User: A tryptophan sits in a helix at one site on the plasmid maintenance system killer protein, a bacterial protein that is the target of this 75-residue minibinder.

Target: MHPQQQEEHTWFAKTKGGEWAEAIWHGYAIKKGFPQNLLDVARRKIVMIDAATELRLLKNPPGNHLEKLRGDRTGQYSVRINDQWRACFVWKGGERPYVHSVEIVDYHS

Starting binder: MELSADELLRLAREHFPGFPEAYRAFLRSAAGRRDKLPKDSDLYYFYVILEHKYRALLGPENFEALRRALREAVR

Predicted complex (target, then binder):
């Protein structure tokens, strides 16, 4: 049975990065601030995050660099889009795992 | 329960609106089998994870029916 759609309320962070992730998920236009050439990769990562039945599946490919985050993002994980951009999320485990607070994050230094 | 091809396509579109078209194109391409993709590629693991999800969601028989419908619906 297909899970009920949750992207409007609990799947995406209430941040600019969450707005980007939601737009990428639905195929909405992104006005500015996110590179157009990364849309396909970002969409694939978001879909993988949503579809994964186990967190360990996100360790592949190794280039995902699945990471448990610390500091201000304790409780979150990230997968890599490229050297600058990551998709961050909260993973809720158990028998029926799900993700929430998905957002695109700019890791520029 | 056995689902029609149209219902399977509707469910796939409901989950990810662009996926049926992308997966249909993948199934018709020379790389339409996962073993032909580079094993470290994002695209290989993208399809691995999605196939796991849809197989769990639909069951093995309905998942194979979805794959067939997507392949046939391209042409």
């Amino acid at each position: 049975m297909h899970p009920q759609q949750q992207e409007e309320h609990t799947w995406f962070a209430k941040t600019k990065g969450g707005e980007w992730a939601e737009a990428i998920w639905h195929g909405y236009a992104i006005k500015k601030g996110f590179p157009q050439n990364l849309l396909d990769v970002a969409r694939r990562k978001i879909v993988m995050i949503d579809a994964a039945t186990e967190l360990r599946l996100l360790k592949n490919p190794p280039g995902n660099h699945l990471e448990k985050l610390r500091g201000d993002r304790t409780g979150q994980y990230s997968v890599r889009i490229n050297d600058q951009w990551r998709a961050c999320f909260v993973w809720k485990g158990g028998e029926r795992p799900y993700v929430h607070s998905v957002e695109i994050v700019d890791y520029h230094s | 329960m056995e689902l029609s091809a149209d219902e399977l396509l509707r469910l796939a579109r409901e989950h990810f609106p662009g996926f049926p078209e992308a997966y249909r194109a993948f199934l018709r391409s020379a790389a339409g089998r996962r073993d032909k993709l580079p094993k470290d590629s994002d695209l290989y693991y993208f399809y691995v994870i999605l196939e796991h999800k849809y197989r769990a969601l639909l069951g093995p028989e309905n998942f194979e029916a979805l794959r067939r419908a997507l392949r046939e619906a391209v042409r």

How should I read the designs?

Reply: All structures and all gains or losses in binding come from computation, with nothing measured. Mutations are always in the binder, and each design is compared with its parent, the best design so far. The starting binder has no reliably modelled position on the target, so its contacts are unknown.

User: What happens with Phe46Leu, Leu50Ile and His52Glu, all in the third helix?

Reply: Predicted binding is essentially unchanged, and the placement stays uncertain. The mutations could be individually neutral or could offset one another.

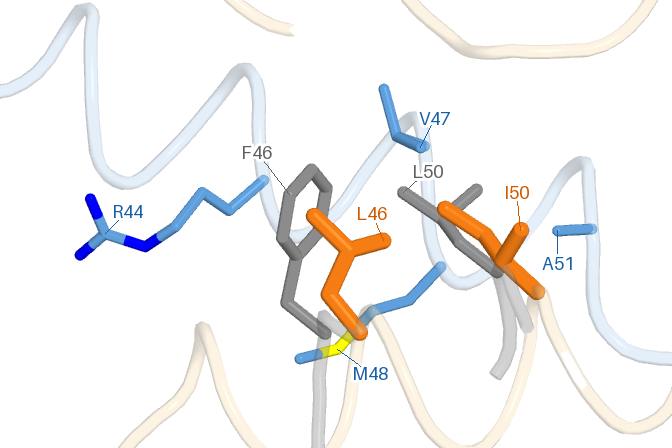
Phe46Leu and Leu50Ile near target Arg44, Val47, Met48 and Ala51, with old side chains gray, new ones orange and target residues blue. These views use one predicted model apiece and draw its polar contacts as dashes; the text goes by what most predictions agree on, which may be fewer bonds.

User: And Phe16Leu, in the loop after the first helix?

Reply: Computed binding goes down. Leucine stays hydrophobic but gives up the flat ring, which may matter here, though there are no dependable contacts to confirm it.

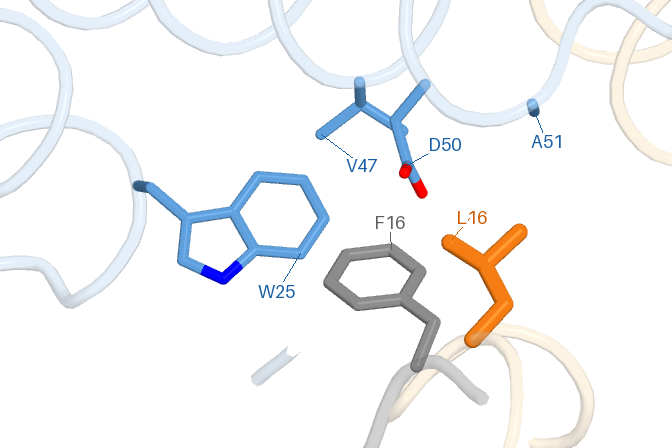
Phe16Leu with target Trp25, Val47, Asp50 and Ala51, the old binder laid onto the new pose.

User: Tyr45Met swaps a ring in the third helix for a flexible chain. How does it fare?

Reply: It underperforms in silico. Position 45 may prefer a broad, rigid side chain, but neither version docks clearly enough to show why.

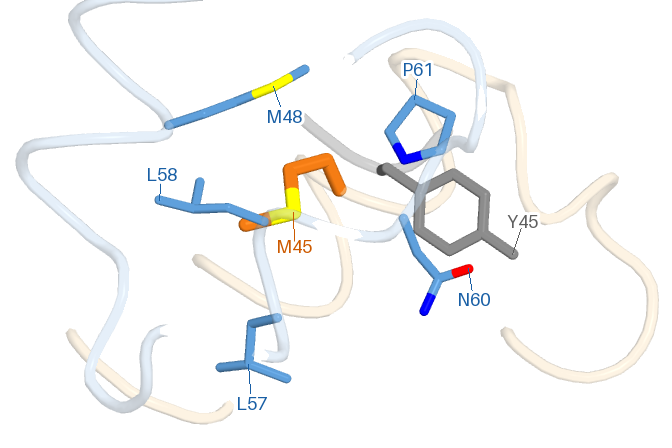
Tyr45Met with target Met48, Leu57, Leu58, Asn60 and Pro61.

User: What about adding a ring to that helix with Leu50Phe?

Reply: That design is predicted to bind worse. Its orientation is also unresolved, so crowding by the larger side chain is only a guess.

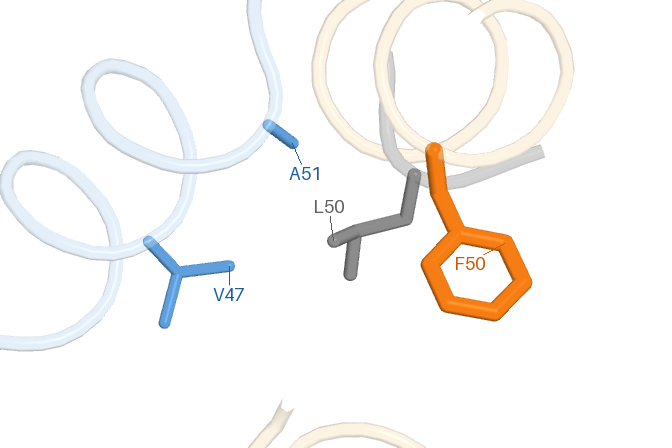
Leu50Phe with target Val47 and Ala51.

User: What do Leu43Ile, Ile49Glu and Leu57Ser do together?

Reply: Predicted binding is weaker, again without a trustworthy placement. Two hydrophobic side chains in the third helix become polar, which could cost packing, but no single mutation can be blamed.

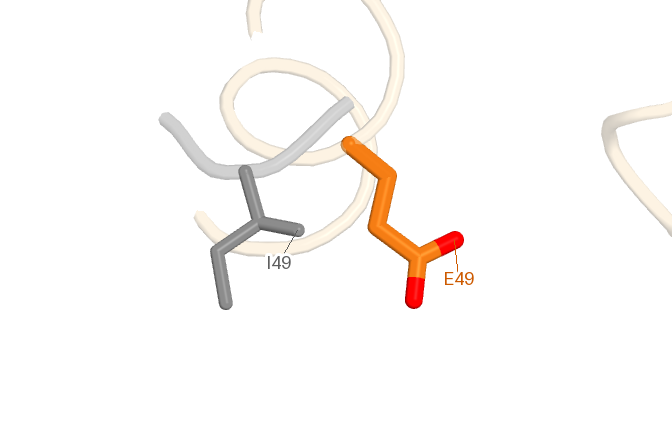
Ile49Glu, with the old binder laid onto the new pose and no target residue close enough to draw.

User: Suppose Phe16Tyr is paired with His52Glu?

Reply: The pair outperforms the starting binder in silico and becomes the parent. The model now settles on a pose, in which Tyr16 lies against target Trp25 and Val47 and hydrogen-bonds to Asp50, while Glu52 only grazes target Thr53. The new hydroxyl is a plausible cause, since it can donate a hydrogen bond to a carboxylate, but the two mutations are not separated.

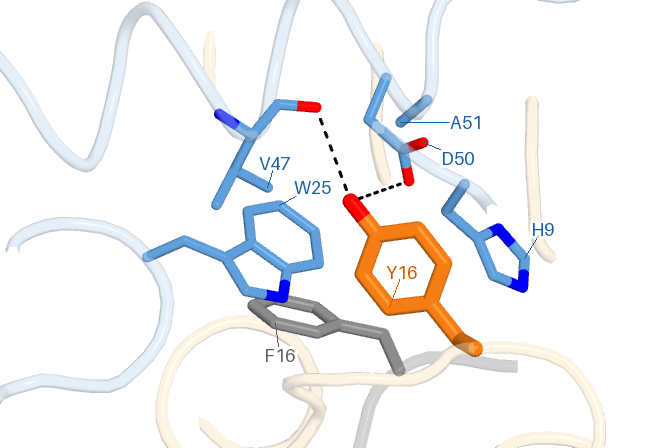
Phe16Tyr with target His9, Trp25, Val47, Asp50 and Ala51, the old binder laid onto the new pose.

User: Next come His15Tyr, Asp40Ala and Leu43Tyr. His15 has no lasting target contact, Asp40 brushes target Pro61, and Leu43 brushes Arg44. What follows?

Reply: Computed binding falls sharply, and the pose becomes uncertain again. Such light contacts do not explain so large a loss. An effect on the binder's own shape is possible.

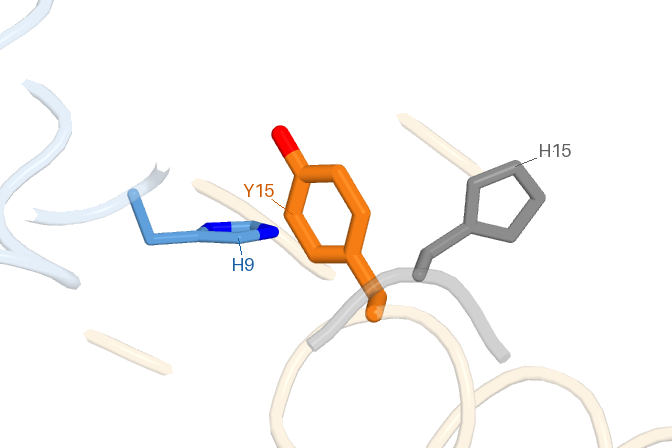
His15Tyr with target His9, the variant laid onto the parent's pose.

User: How about His15Arg, Ala22Val and Tyr45Trp? Besides the unengaged His15, Ala22 in the second helix just reaches target Val47, and Tyr45 rests on Asn60 and Pro61.

Reply: Predicted binding is much stronger, and all three are carried forward. Arg15 still has no stable partner. Val22 now sits against target Val47, which Tyr16 relinquishes, and Trp45 covers Asn60 and Pro61. Fuller hydrophobic packing at 22 and a broader ring over the proline could both help, though their shares are unknown.

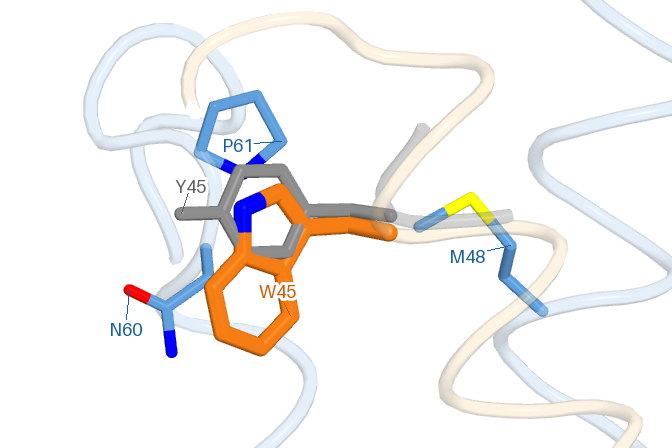
Tyr45Trp with target Met48, Asn60 and Pro61.

User: Gly18, in the binder's loop, makes only glancing contact with target Trp25. What does Gly18Val do?

Reply: It is predicted to bind better, making it the new parent. Val18 rests against Trp25, so the gain probably comes from giving that indole a hydrophobic partner. Valine may also stiffen the loop.

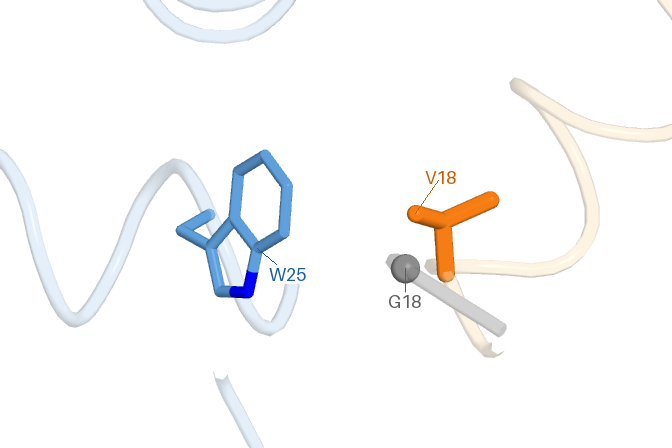
Gly18Val with target Trp25.

User: Consider Tyr16Ile, Leu43Glu and Ile49Tyr. Tyr16 hydrogen-bonds to target Asp50 and lies against it and Ala51. Leu43 skims Arg44, and Ile49 nestles among Met48, Ala51, Ala52 and Leu57.

Reply: This design underperforms badly in silico. Neither Ile16 nor Glu43 holds a target contact. Tyr49 touches target Met48, Ala52, Leu57 and Leu58 and hydrogen-bonds to the backbone of Leu57, Leu58 and Asn60. Binder Leu50 gains target Val47 and binder Lys53 forms a salt bridge with Asp50, but binder Phe46 loses Met48. The new contacts evidently do not make up for what is lost, perhaps chiefly the Tyr16 hydrogen bond.

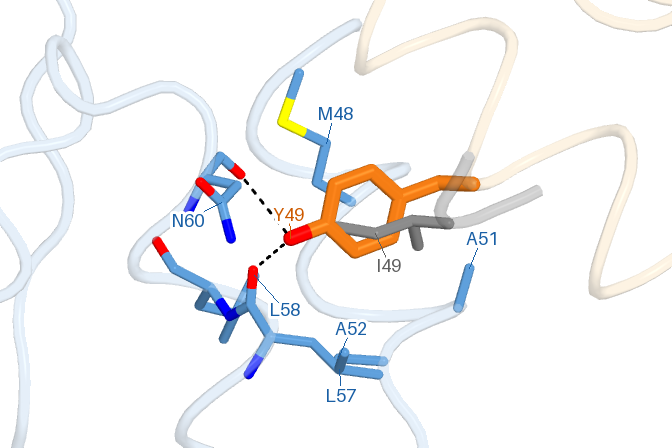
Ile49Tyr with target Met48, Ala51, Ala52, Leu57, Leu58 and Asn60.

User: What about Tyr16Leu with Phe46Leu? Tyr16 has its hold on target Asp50 and Ala51, and Phe46 spans Arg44, Val47 and Met48.

Reply: Computed binding drops steeply, and the binder shifts. Leu16 has no lasting contact, Leu46 keeps only target Val47 and Met48, and binder Val18 leaves Trp25. Binder Asp42 picks up target Met48 and a salt bridge with Arg44. Losing both rings probably loosens the fit, though either mutation could dominate.

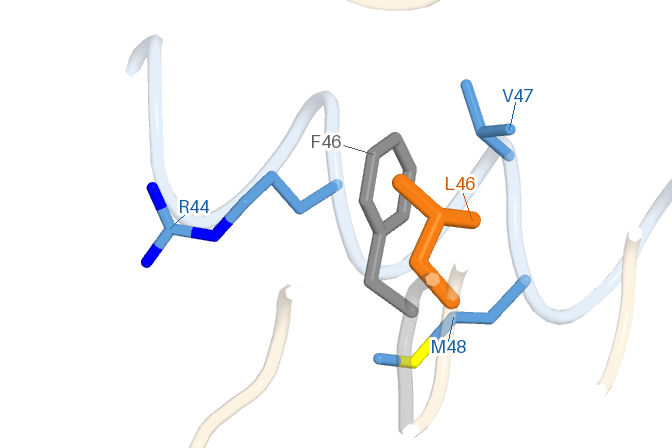
Phe46Leu with target Arg44, Val47 and Met48.

User: Glu21 in the second helix is just within reach of target Arg43. Does Glu21Asp matter?

Reply: Predicted binding hardly moves, so the parent stays. The shorter Asp21 loses that contact, suggesting it contributes little in this parent.

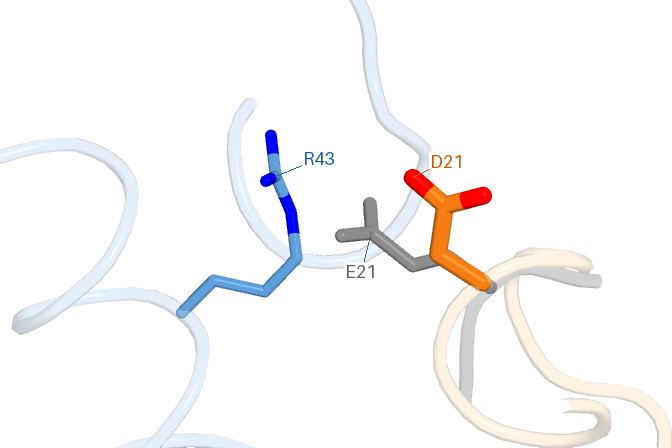
Glu21Asp with target Arg43.

User: And Ile49Glu alone, replacing the isoleucine among target Met48, Ala51, Ala52 and Leu57?

Reply: It is predicted to bind far worse and no longer docks in a definite way. The likely reason is that a carboxylate would have to shed water to enter this nonpolar patch, with no positive charge there to compensate.

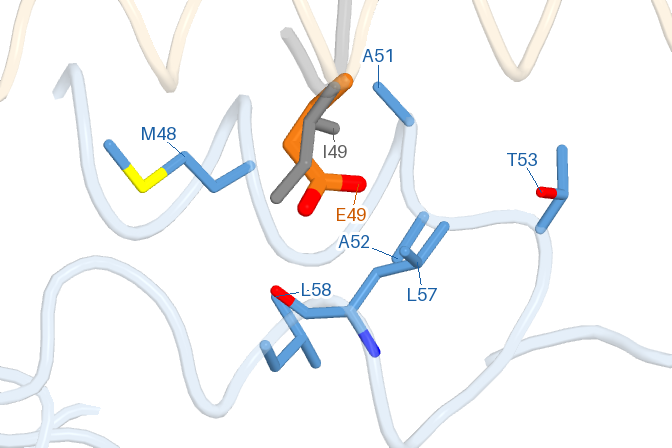
Ile49Glu with target Met48, Ala51, Ala52, Thr53, Leu57 and Leu58.

User: Ser41, in the loop before the third helix, lightly touches target Pro61. What comes of Ser41Trp?

Reply: Predicted binding is much weaker, with no reliable placement. The indole may be too bulky here, or the serine may help shape the start of the helix. Its faint target contact does not account for the loss.

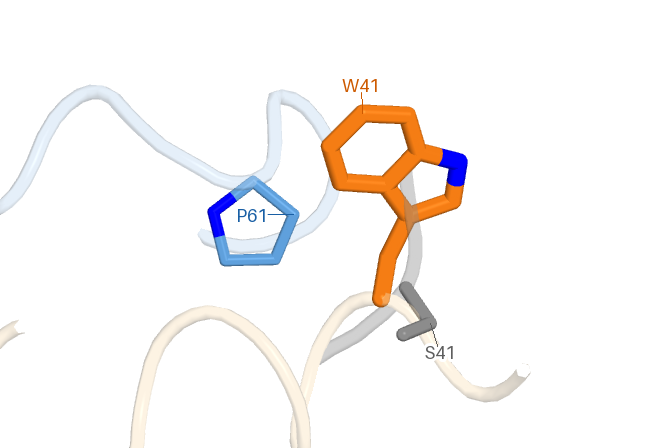
Ser41Trp with target Pro61.

User: Val22 sits against target Val47. How does Val22Ile compare?

Reply: Computed binding stays about level, and the parent keeps valine. Ile22 retains Val47 and also reaches target Arg43, so there seems to be room for the extra carbon but little reward.

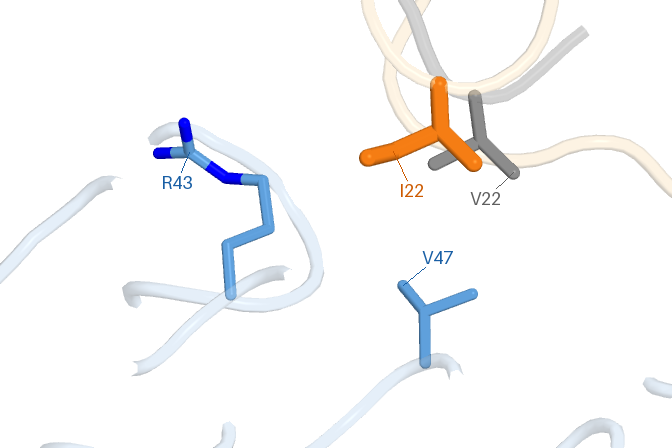
Val22Ile with target Arg43 and Val47.

User: Tyr16Phe and Trp45Tyr restore two original residues. In the parent, Tyr16 engages target Asp50 and Ala51, and Trp45 covers Asn60 and Pro61. What is the effect?

Reply: The design underperforms by a wide margin in silico, and the pose moves. Phe16 lies on target Trp25 and Val47 without the Asp50 hydrogen bond, while Tyr45 keeps Asn60 and Pro61. Binder Pro17 gains Trp25, and binder Asp42 and Leu43 engage Arg44, but binder Phe19 and Val22 lose His26 and Val47, respectively. The missing hydroxyl may let the loop slip, although the smaller ring at 45 could also contribute.

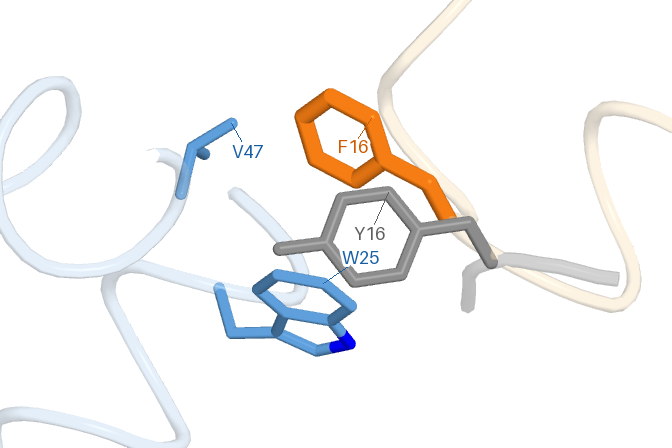
Tyr16Phe with target Trp25 and Val47, the old binder laid onto the new pose.

User: What if Tyr16Phe comes with Ile49Pro and Leu50Met? Tyr16 bonds to target Asp50, Ile49 fills the patch from Met48 to Leu57, and Leu50 grazes Val47 and Ala51.

Reply: Computed binding goes down a long way, again with a shifted pose. Phe16 moves to target Trp25 and Val47, Pro49 only brushes Ala51, and Met50 makes the same light contacts as leucine. Binder Pro17 and Val18 meet target His26 and binder Asp42 pairs with Arg44, while binder Phe19, Val22 and Phe46 lose His26, Val47 and Met48, respectively. Beyond the missing hydroxyl, proline leaves the patch mostly uncovered and may distort the helix.

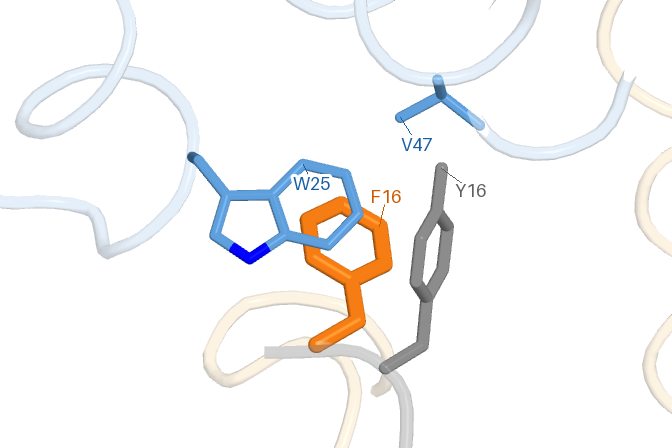
Tyr16Phe with target Trp25 and Val47, the old binder laid onto the new pose.

User: Phe19, in the binder's loop, leans on target His26 and Gly27. What does Phe19Ile do?

Reply: Predicted binding is stronger, and the mutation is kept. Ile19 holds target His26 and trades Gly27 for Arg43. A compact, branched side chain may fit better between them, even though binder Glu21 now comes close to the like charge of target Asp40.

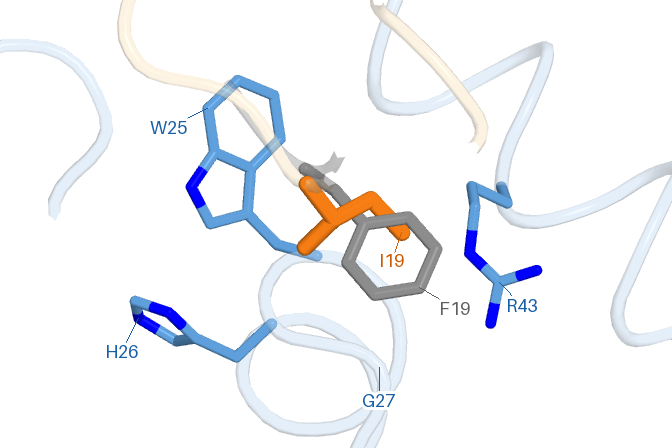
Phe19Ile with target Trp25, His26, Gly27 and Arg43.

User: Which design is best overall?

Reply: That last one, carrying His15Arg, Phe16Tyr, Gly18Val, Phe19Ile, Ala22Val, Tyr45Trp and His52Glu. It is predicted to bind far better than the starting binder, with a confidently modelled interface.

Final binder: MELSADELLRLARERYPVIPEVYRAFLRSAAGRRDKLPKDSDLYWFYVILEEKYRALLGPENFEALRRALREAVR

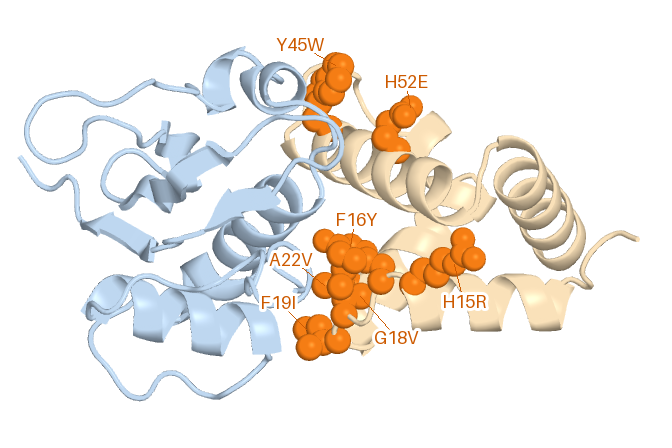
The final complex, with the target pale blue, the binder pale orange and side chains that differ from the start as orange spheres.

User: So what does this target want from a binder?

Reply: The predictions favor two groups of side chains. In the first loop and second helix, they favor tyrosine at 16 to hydrogen-bond with target Asp50, and branched hydrophobic residues beyond it: Val18 on Trp25, Ile19 on His26 and Arg43, and valine or isoleucine at 22 on Val47.

In the third helix, the favored design places Trp45 over target Asn60 and Pro61, Phe46 across Arg44, Val47 and Met48, and Ile49 among Met48, Ala51, Ala52 and Leu57. Binder Lys53 rests on target Ala51, and binder Glu21 and Asp42 form salt bridges with target Arg43 and Lys45, though their value is not established.

Single mutations support Val18, Ile19 and Ile49 most directly, while the case for Tyr16, Val22, Trp45 and Phe46 rests largely on combinations. The predictions argue against a negative charge at 49 and a bulky ring at 41 and, less directly, against proline at 49 or giving up the tyrosine at 16.